Design review of a minibinder against an ABC transporter ATP-binding protein

The site on this ABC transporter ATP-binding protein mixed aromatic and aliphatic side chains with acids and bases, spread over helices and loops. A binder had to cover the greasy patches without stranding a charge. All structures and binding effects described here were computed, and none was measured in a laboratory.

Target sequence: MHLKLDIEREIEMRNIVEIKEVFKTIDKEEILSGINLQIAEGEIYGFLGPNGAGKTTLMKCMLSLSTITSGSIEIFGKNLQEHREEILSQIGSIIESPIFYDNCTAKEILEIHAQYMGKNIIESDIIRALRMVGLKNTTKKVKDFSLGMRQRLGLARAFLTKPKLLILDEPINGLDPIGIQEIRNLLLSLSKEHGITILISSHILSEISQIADKIGFIKNGEIVEQVSMKEIRRENINLEEYFMSHFLNEIKNYEVD

Starting binder, 85 residues: MNKKELKLIKEVLKDSRAVSVIERLSDLDSEEDIEAALEIAAKFPISLKRLEGVLEFAKKYNFPKEVAEGHELVIKEIKKILKKQ

Co-folded model of the target and the binder:
């Protein structure tokens, strides 16, 4: 009894992200409407929802690319606004489409990134990161990359410096089915084998459910439902039917009157 | 600034991880957005140090010229903002 309670307290004290009552208004439109979210260390948290639901806006707020209207964001146990440089130096991210110097090779892009971050990254680290995302060590310039190759390079850049947190906005967009499987396995490895905490967004349930430990469904700036995939799998719940029934019930409740 | 300079500055700012304050800005669609990003970068001395470090690195290892050219422009603009303060 006493030992079990101590273990439970230690687990809960390892939250990496705590978002409390976050609101965001842009041009008098409320985009985020009281978001509450916690992500445990080493957890993969999935945001699932339609485009325009507020996923990218929340991720931008967590990266200080957009200022919240009210509420609080704590990362690594520290207030984001008060500890911005320290926190952001330990985050890797993909937000929207990654941007690169078109005349650089993939290796040169990662070398520049390592130099920016002040990390002692050697050539073998760079070659390994490129291999992990399925890019060959090539002299090809980024201007000649496909959308899928650019997404893979953006992901390699995001984890190159071994961050504590990855924030990934639609990171499998633009990949073929084999590429999706490869990146899914990579994200699982980064989390389960290397202890990296991951926040990932998607609008596709079947893809996010294979990666995430916990899924928050976001609609109209609110997290309307949150599920543990461990419990879903334990109870053999059809996740698609579960979310559709809650989505339909919500609509009917508003329209019955 | 002319359109060529704005494009080079935008490329540096969008790719800049050295200025953790601005390294994830992807919506630099107007001159106003670029000016705001430069003012944010100017508030943090580490931003200028990291940009200067990348500039020296790019020159030493002969990276494509737009890397150095863009960094020189961004550094110049940040220093102008700092002089006005």

Each variant was built on the best design so far, called the baseline, and compared with it. Residues belong to the binder unless marked as the target's.

The first variant combined p.Ala18Tyr and p.Glu66Thr. Loop residue Ala18 had packed against target Tyr116, while Glu66 in helix 4 touched and hydrogen-bonded to target Asn103. Introduced into the binder, the pair left predicted affinity about the same, and the baseline stood. Tyr18 lay against target Arg157 instead, and Thr66 kept the hydrogen bond, suggesting that a short polar side chain could serve there.

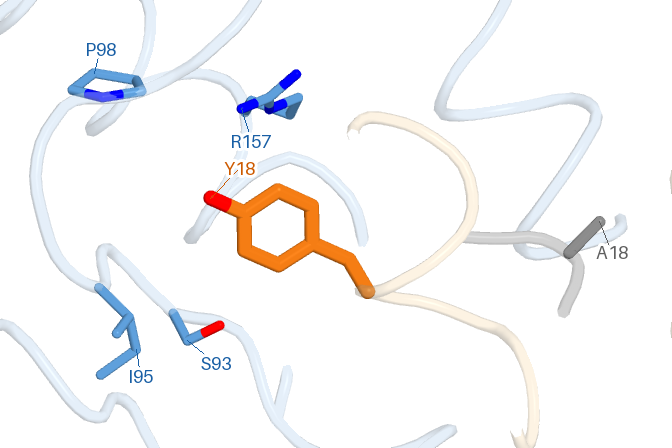
The p.Ala18Tyr site near target Ile95 and Arg157, with the old binder overlaid on the new pose, the old side chain gray, the new one orange and target residues blue. Throughout, dashed lines are the polar contacts of just the one model drawn; a bond that most other predictions lack is treated as absent in the text.

Next came p.Glu11Gln and p.Ser20Leu. Glu11 in helix 1 had grazed target Tyr101, and loop residue Ser20 rested on target Leu88. This binder outperformed the baseline in predicted binding and replaced it. Gln11 packed on Tyr101 of the target, Leu20 found no steady partner, and Glu23 gained a salt bridge to target Arg84. A neutral amide may have suited the neighborhood of target Asp102 better than an acid, although neither mutation was tested alone.

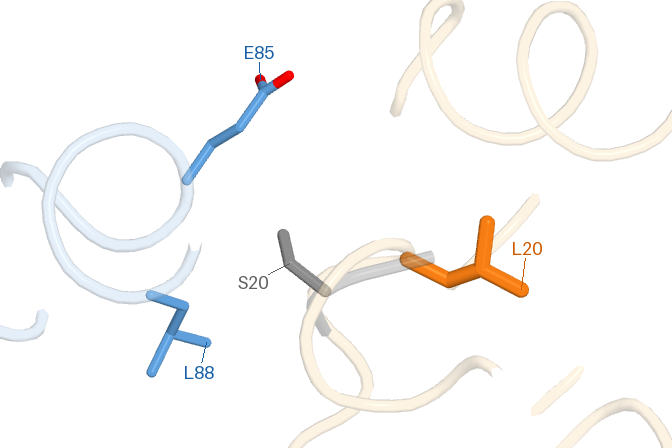
The p.Ser20Leu site with target Glu85 and Leu88.

The mutations p.Val21Ile and p.Val54Ile enlarged two valines. Val21 in the loop had contacted target Arg84, and Val54 in helix 3 lay on target Gln115 and Tyr116. The predicted effect on binding was negative, so both were dropped. Ile54 kept the same partners, and Ile21 added target Glu85 and a backbone hydrogen bond to target Arg84. Ser26 lost a hydrogen bond to target Lys60, but the contacts did not clearly explain the decline.

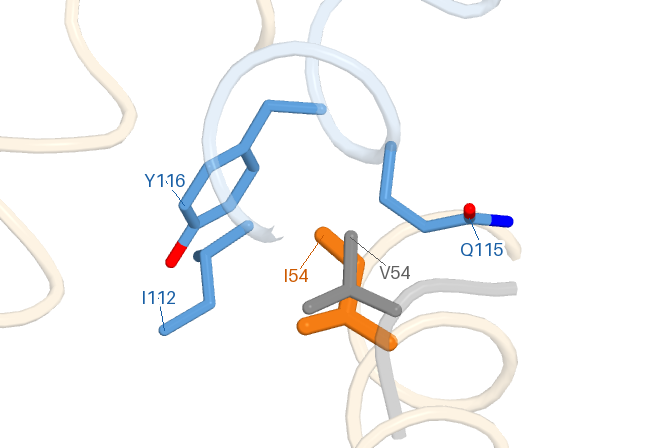
The p.Val54Ile site with target Ile112, Gln115 and Tyr116.

Another variant carried p.Gln11Glu, p.Ser16Ile and p.Glu23Tyr. Gln11 and Ser16 had packed on target Tyr101 and Tyr116, respectively, while Glu23 paired with target Arg84 and made a backbone hydrogen bond to target Ser64. It was predicted to bind worse and was set aside. Ile16 retained its partner, but Tyr23 merely brushed target Leu65, and Glu11 sat near target Asp102. Charge repulsion and the lost polar links were both plausible costs.

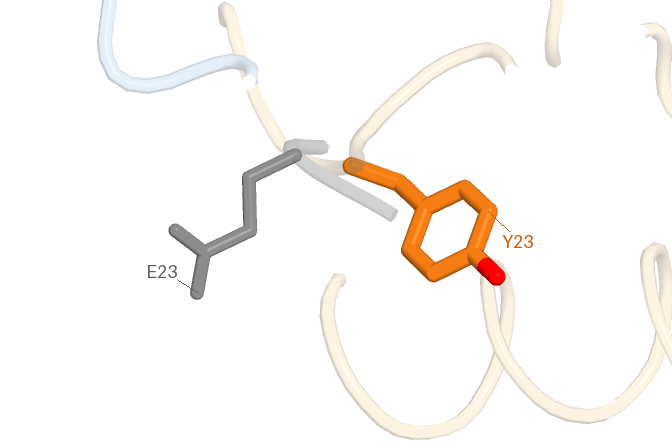
The p.Glu23Tyr site, with the old binder overlaid on the new pose and no target residue near enough to draw.

The pair p.Ala18Ser and p.Asp27Glu altered the loop, where Ala18 had barely reached target Leu88 and Asp27 lay near the like charge of target Glu96. The change was neutral for predicted binding and was not kept. Ser18 skimmed target His113 and Met117, and Glu27 had no stable contact, so both positions seemed peripheral.

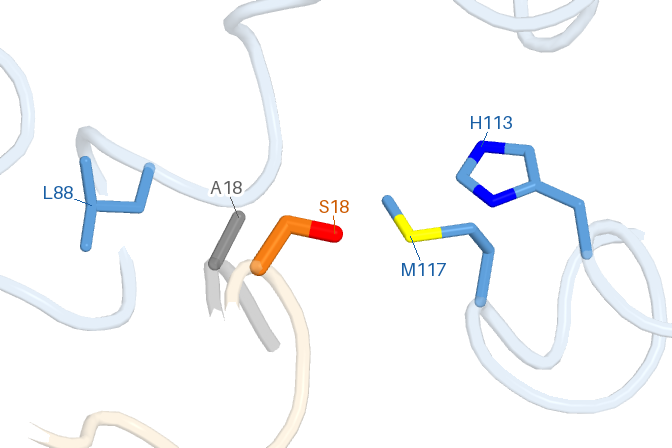
The p.Ala18Ser site with target Leu88, His113 and Met117.

Then p.Leu25Glu, p.Asp29Asn and p.Phe57Tyr were made together. In the loop, Leu25 had grazed target Leu65 and Asp29 had no regular partner; Phe57 in helix 3 lay against target Glu111 and Gln115. The mutations improved predicted affinity and became part of the baseline. Tyr57 kept the same neighbors, while Glu25 and Asn29 made no lasting contact. A hydroxyl-bearing ring may have suited that polar patch, but the contacts left the gain unexplained.

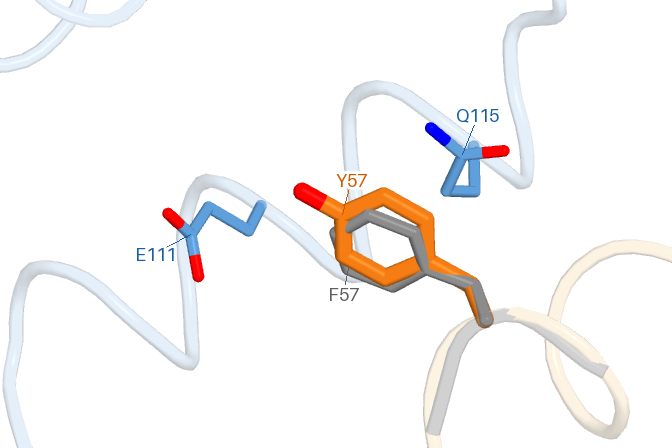
The p.Phe57Tyr site with target Glu111 and Gln115.

The next set was p.Val21Asp, p.Val54Ser and p.Pro64Leu. Val21 had lightly touched target Leu65 and Arg84, Val54 packed on target Gln115 and Tyr116, and loop residue Pro64 sat on target Asn103 and Cys104. This binder fell far below the baseline in predicted binding and was discarded. It could not be placed reliably on the target, so its contacts were unknown. Making two nonpolar side chains polar, or removing a proline that stiffened a loop, could have been responsible.

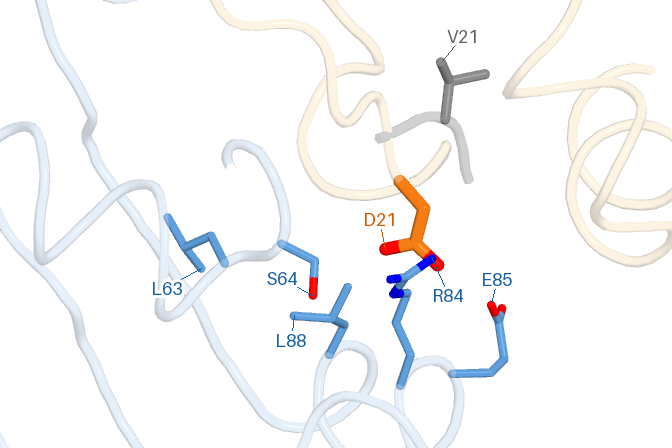
The p.Val21Asp site with target Leu63, Arg84, Glu85 and Leu88.

A further variant joined p.Lys7Glu, p.Gln11Glu and p.Glu23Gln. Lys7 had lacked a steady partner, Gln11 packed on target Tyr101, and Glu23 skimmed target Leu65 and Ser66. The computed effect on binding was negative, and the baseline stayed. Glu7 remained unengaged, Glu11 still met target Tyr101, and Gln23 hydrogen-bonded to target Thr67. Both variants restoring Glu11 had now fared worse, consistent with an acid being unwelcome near target Asp102, though each carried other mutations.

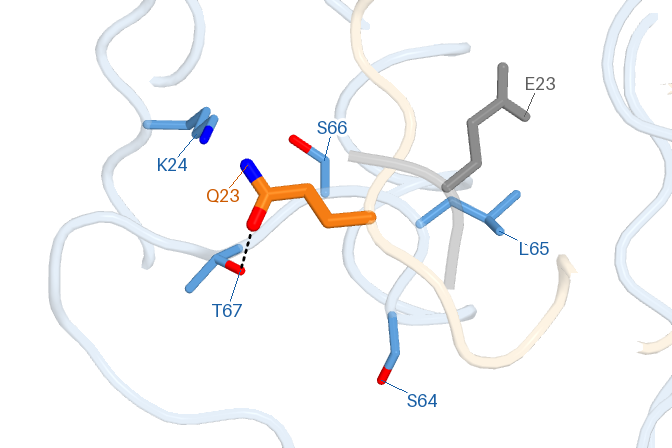
The p.Glu23Gln site with target Leu65, Ser66 and Thr67.

The loop then received p.Arg17Lys and p.Val21Pro. Arg17 had packed on target Leu65 and hydrogen-bonded to the backbone of target Ile95, while Val21 brushed target Leu65 and Arg84. The variant was expected to bind about as well and was not adopted. Lys17 kept the packing without the hydrogen bond, and Pro21 rested on target Arg84. New salt bridges, from Glu23 to target Arg84 and Glu25 to target Lys24, may have offset the loss.

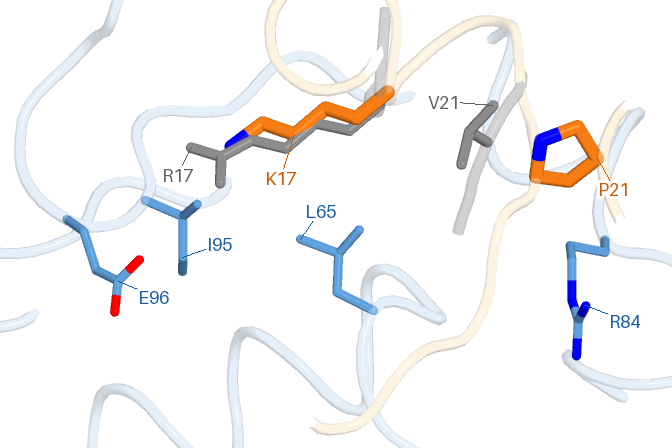
The p.Arg17Lys and p.Val21Pro sites with target Leu65, Arg84, Ile95 and Glu96.

In the combination of p.Asp15Asn, p.Arg17His and p.Arg24Leu, Asp15 of helix 1 had touched target Tyr116 and formed a salt bridge with target Arg157. Arg17 had engaged target Leu65 and Ile95, and Arg24 grazed that same leucine. The change was neutral for modelled binding, leaving the baseline in place. Asn15 packed on target Ile99, Phe100 and Tyr101, His17 stayed on target Leu65, and Leu24 hydrogen-bonded to it backbone to backbone. The Asp15 salt bridge thus appeared replaceable.

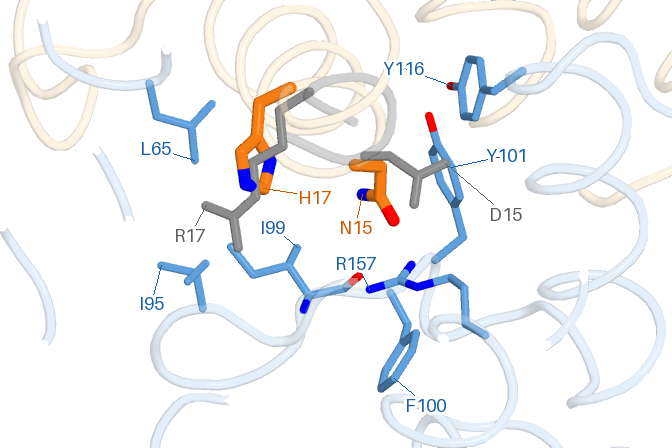
The p.Asp15Asn and p.Arg17His sites with target Leu65, Ile99, Tyr101 and Arg157.

The following variant carried p.Val19Lys, p.Arg24Thr, p.Ser26Asp and p.Leu51Phe. Loop residue Val19 had packed on target Tyr116 and Met117. The others had made only glancing contact: Arg24 with target Leu65, Ser26 with target Lys60 and Glu96, and Leu51 in helix 3 with target Tyr116. Together they improved predicted affinity, giving a new baseline.

Lys19 kept the valine's partners and added packing and a hydrogen bond with target His113, despite the nearby positive charge of target Arg157. Phe51 packed on target Tyr116, Thr24 made a backbone hydrogen bond with target Leu65, and Asp26 had no steady contact. Glu25 also paired with target Lys24. Lysine's long hydrocarbon stem and polar tip, together with the larger ring at 51, plausibly fitted this patch better, but the credit could not be divided.

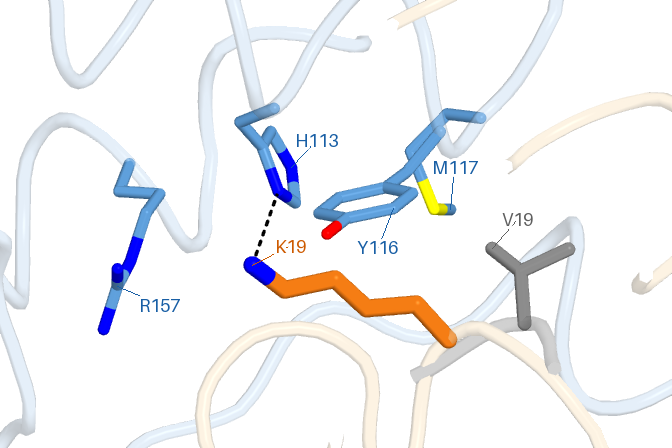
The p.Val19Lys site with target His113, Tyr116, Met117 and Arg157.

Next were p.Glu23Gly and p.Ser47Val. Glu23 had hydrogen-bonded to target Thr67, and Ser47 in helix 3 had no consistent partner. This binder roughly matched the baseline in predicted binding and was not retained. Gly23 made only faint contacts, Val47 none that lasted, and Thr24 lost its backbone bond. Glu25 picked up a hydrogen bond to the backbone of target Thr67, perhaps compensating.

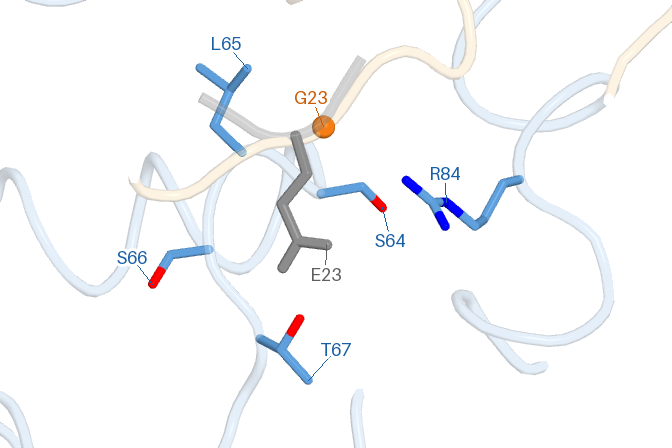
The p.Glu23Gly site with target Ser64, Leu65, Thr67 and Arg84.

Another set comprised p.Arg17Met, p.Val21Leu, p.Ile46Leu and p.Tyr57Gly. Arg17 had packed on target Leu65 and formed a salt bridge with target Glu96. Val21 lay on target Arg84 and Glu85, Ile46 on the same glutamate, and Tyr57 on target Glu111 and Gln115. The predicted effect on binding was strongly negative, and the set was rejected. Leu21 additionally reached target Leu88, but Met17 and Leu46 barely met the target and Gly57 lost contact. Glycine removed a packing ring and tends to destabilize helices, making it a likely contributor.

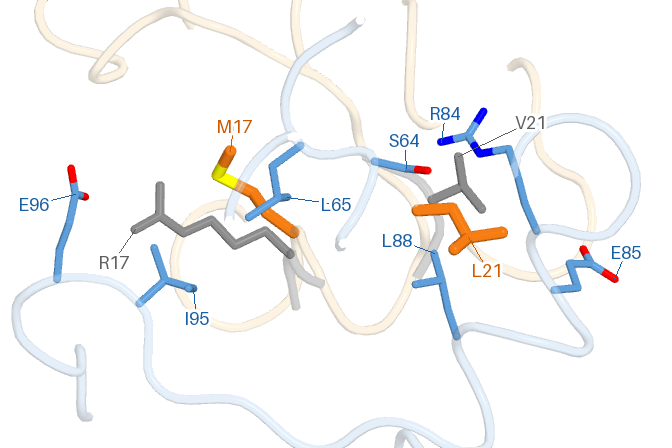
The p.Val21Leu and p.Arg17Met sites with target Leu65, Arg84, Leu88 and Glu96.

The mutations p.Asp15Glu, p.Ser16Ala, p.Phe63Val and p.Glu66Asp were then combined. Asp15 had engaged target Tyr101 and Arg157, and Ser16 target Tyr116. Loop residue Phe63 covered target Glu108, Glu111 and Ile112, while Glu66 touched target Tyr101 and hydrogen-bonded to target Asn103. Predicted binding was about the same, so the baseline held. Glu15 and Ala16 preserved their contacts, Val63 retained only target Glu108, and Asp66 lost the hydrogen bond. Tyr57 gained packing on target Ile112 and a hydrogen bond to target Glu111, possibly filling in for Phe63.

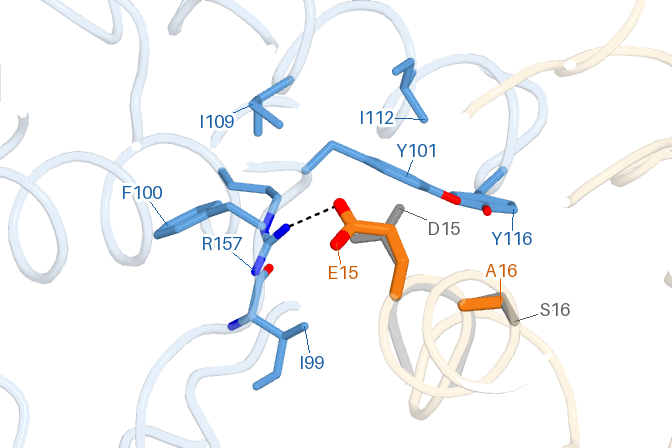
The p.Asp15Glu and p.Ser16Ala sites with target Tyr101, Tyr116 and Arg157.

The pair p.Arg17Gln and p.Val67Met followed. Arg17 had contacted target Leu65 and Glu96, and Val67 in helix 4 packed on target Tyr101 and Ile112. The change hurt predicted binding and was dropped. Met67 kept both partners, but Gln17 lost the salt bridge and barely reached the leucine, and Lys19 lost its hydrogen bond. Since lysine and histidine had been tolerated at 17, weaker packing there or crowding by Met67 seemed likelier than a strict need for arginine.

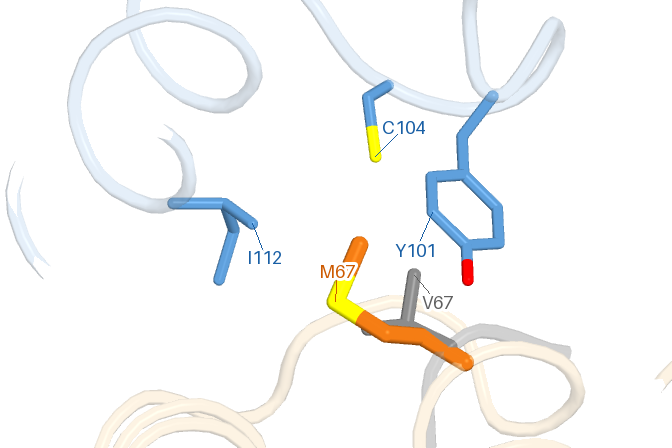
The p.Val67Met site with target Tyr101, Cys104 and Ile112.

Another variant paired p.Val21Pro with p.Phe63Leu. Val21 had rested on target Arg84 and Glu85, and Phe63 on target Glu108, Glu111 and Ile112. The mutations left predicted affinity roughly conserved and were not kept. Pro21 held target Arg84, Leu63 held target Glu108 and Ile112, and Tyr57 again hydrogen-bonded to target Glu111. Position 63 apparently did not require a ring.

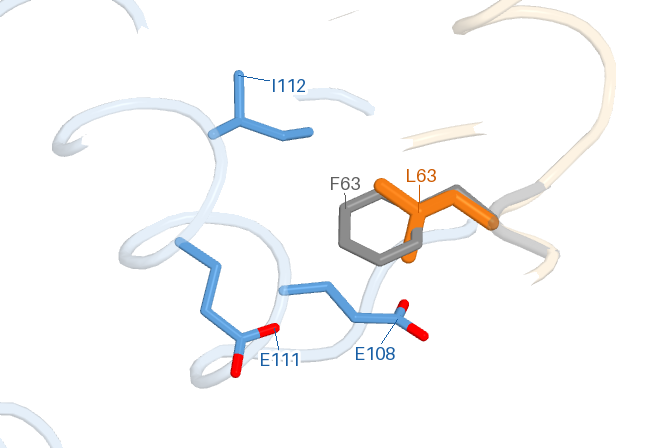
The p.Phe63Leu site with target Glu108, Glu111 and Ile112.

Then came p.Lys14Arg, p.Glu25Leu, p.Gly53Leu and p.Pro64Val. Lys14 had packed on target Ile99, and Glu25 paired with target Lys24 while touching target Ser66. Gly53 grazed target Gln115, and Pro64 sat on target Asn103 and Cys104. This binder fell far short of the baseline in predicted binding and was discarded. Arg14 and Leu53 changed little in their contacts, but Leu25 disengaged, Val64 lost target Cys104, and Lys19 lost its hydrogen bond. Both variants replacing Pro64 did very poorly, suggesting that it shaped its loop, although neither isolated it.

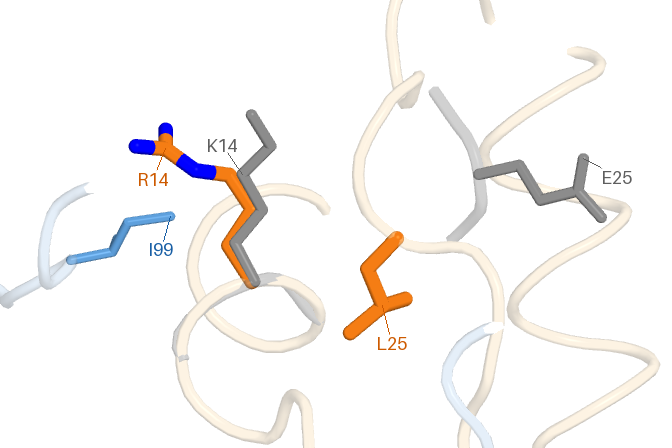
The p.Glu25Leu and p.Lys14Arg sites with target Ile99, the old binder overlaid on the new pose.

The best design therefore carried p.Glu11Gln, p.Val19Lys, p.Ser20Leu, p.Arg24Thr, p.Leu25Glu, p.Ser26Asp, p.Asp29Asn, p.Leu51Phe and p.Phe57Tyr. It was predicted to bind far better than the starting binder, with a confidently modelled interface.

Final binder: MNKKELKLIKQVLKDSRAKLVIETEDDLNSEEDIEAALEIAAKFPISLKRFEGVLEYAKKYNFPKEVAEGHELVIKEIKKILKKQ

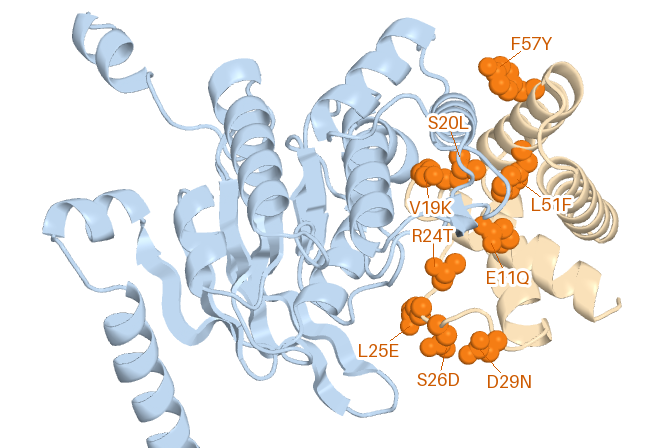
The final complex, with the target pale blue, the binder pale orange and side chains that differ from the start as orange spheres.

The predictions favored a binder that surrounded target Tyr116, using Ser16, Lys19, Leu20, Phe51 and Val54 for packing and Arg50 and His71 for hydrogen bonds. Around target Tyr101, they favored a neutral amide at 11 and a compact valine at 67. Tyrosine at 57, a hydrophobic residue at 63 and proline at 64 covered the neighboring surface. In the long loop, they favored a side chain at 17 that packed on target Leu65, lysine at 19 reaching target His113, valine or proline at 21, and an acid at 25 facing target Lys24. Positions 15, 18 and 66 tolerated substitution.

The predictions disfavored variants with glutamate at 11, glycine at 57, methionine at 67, or replacements for Val54 or Pro64. Every mutation was tested alongside others, so these preferences remained inferences about single positions.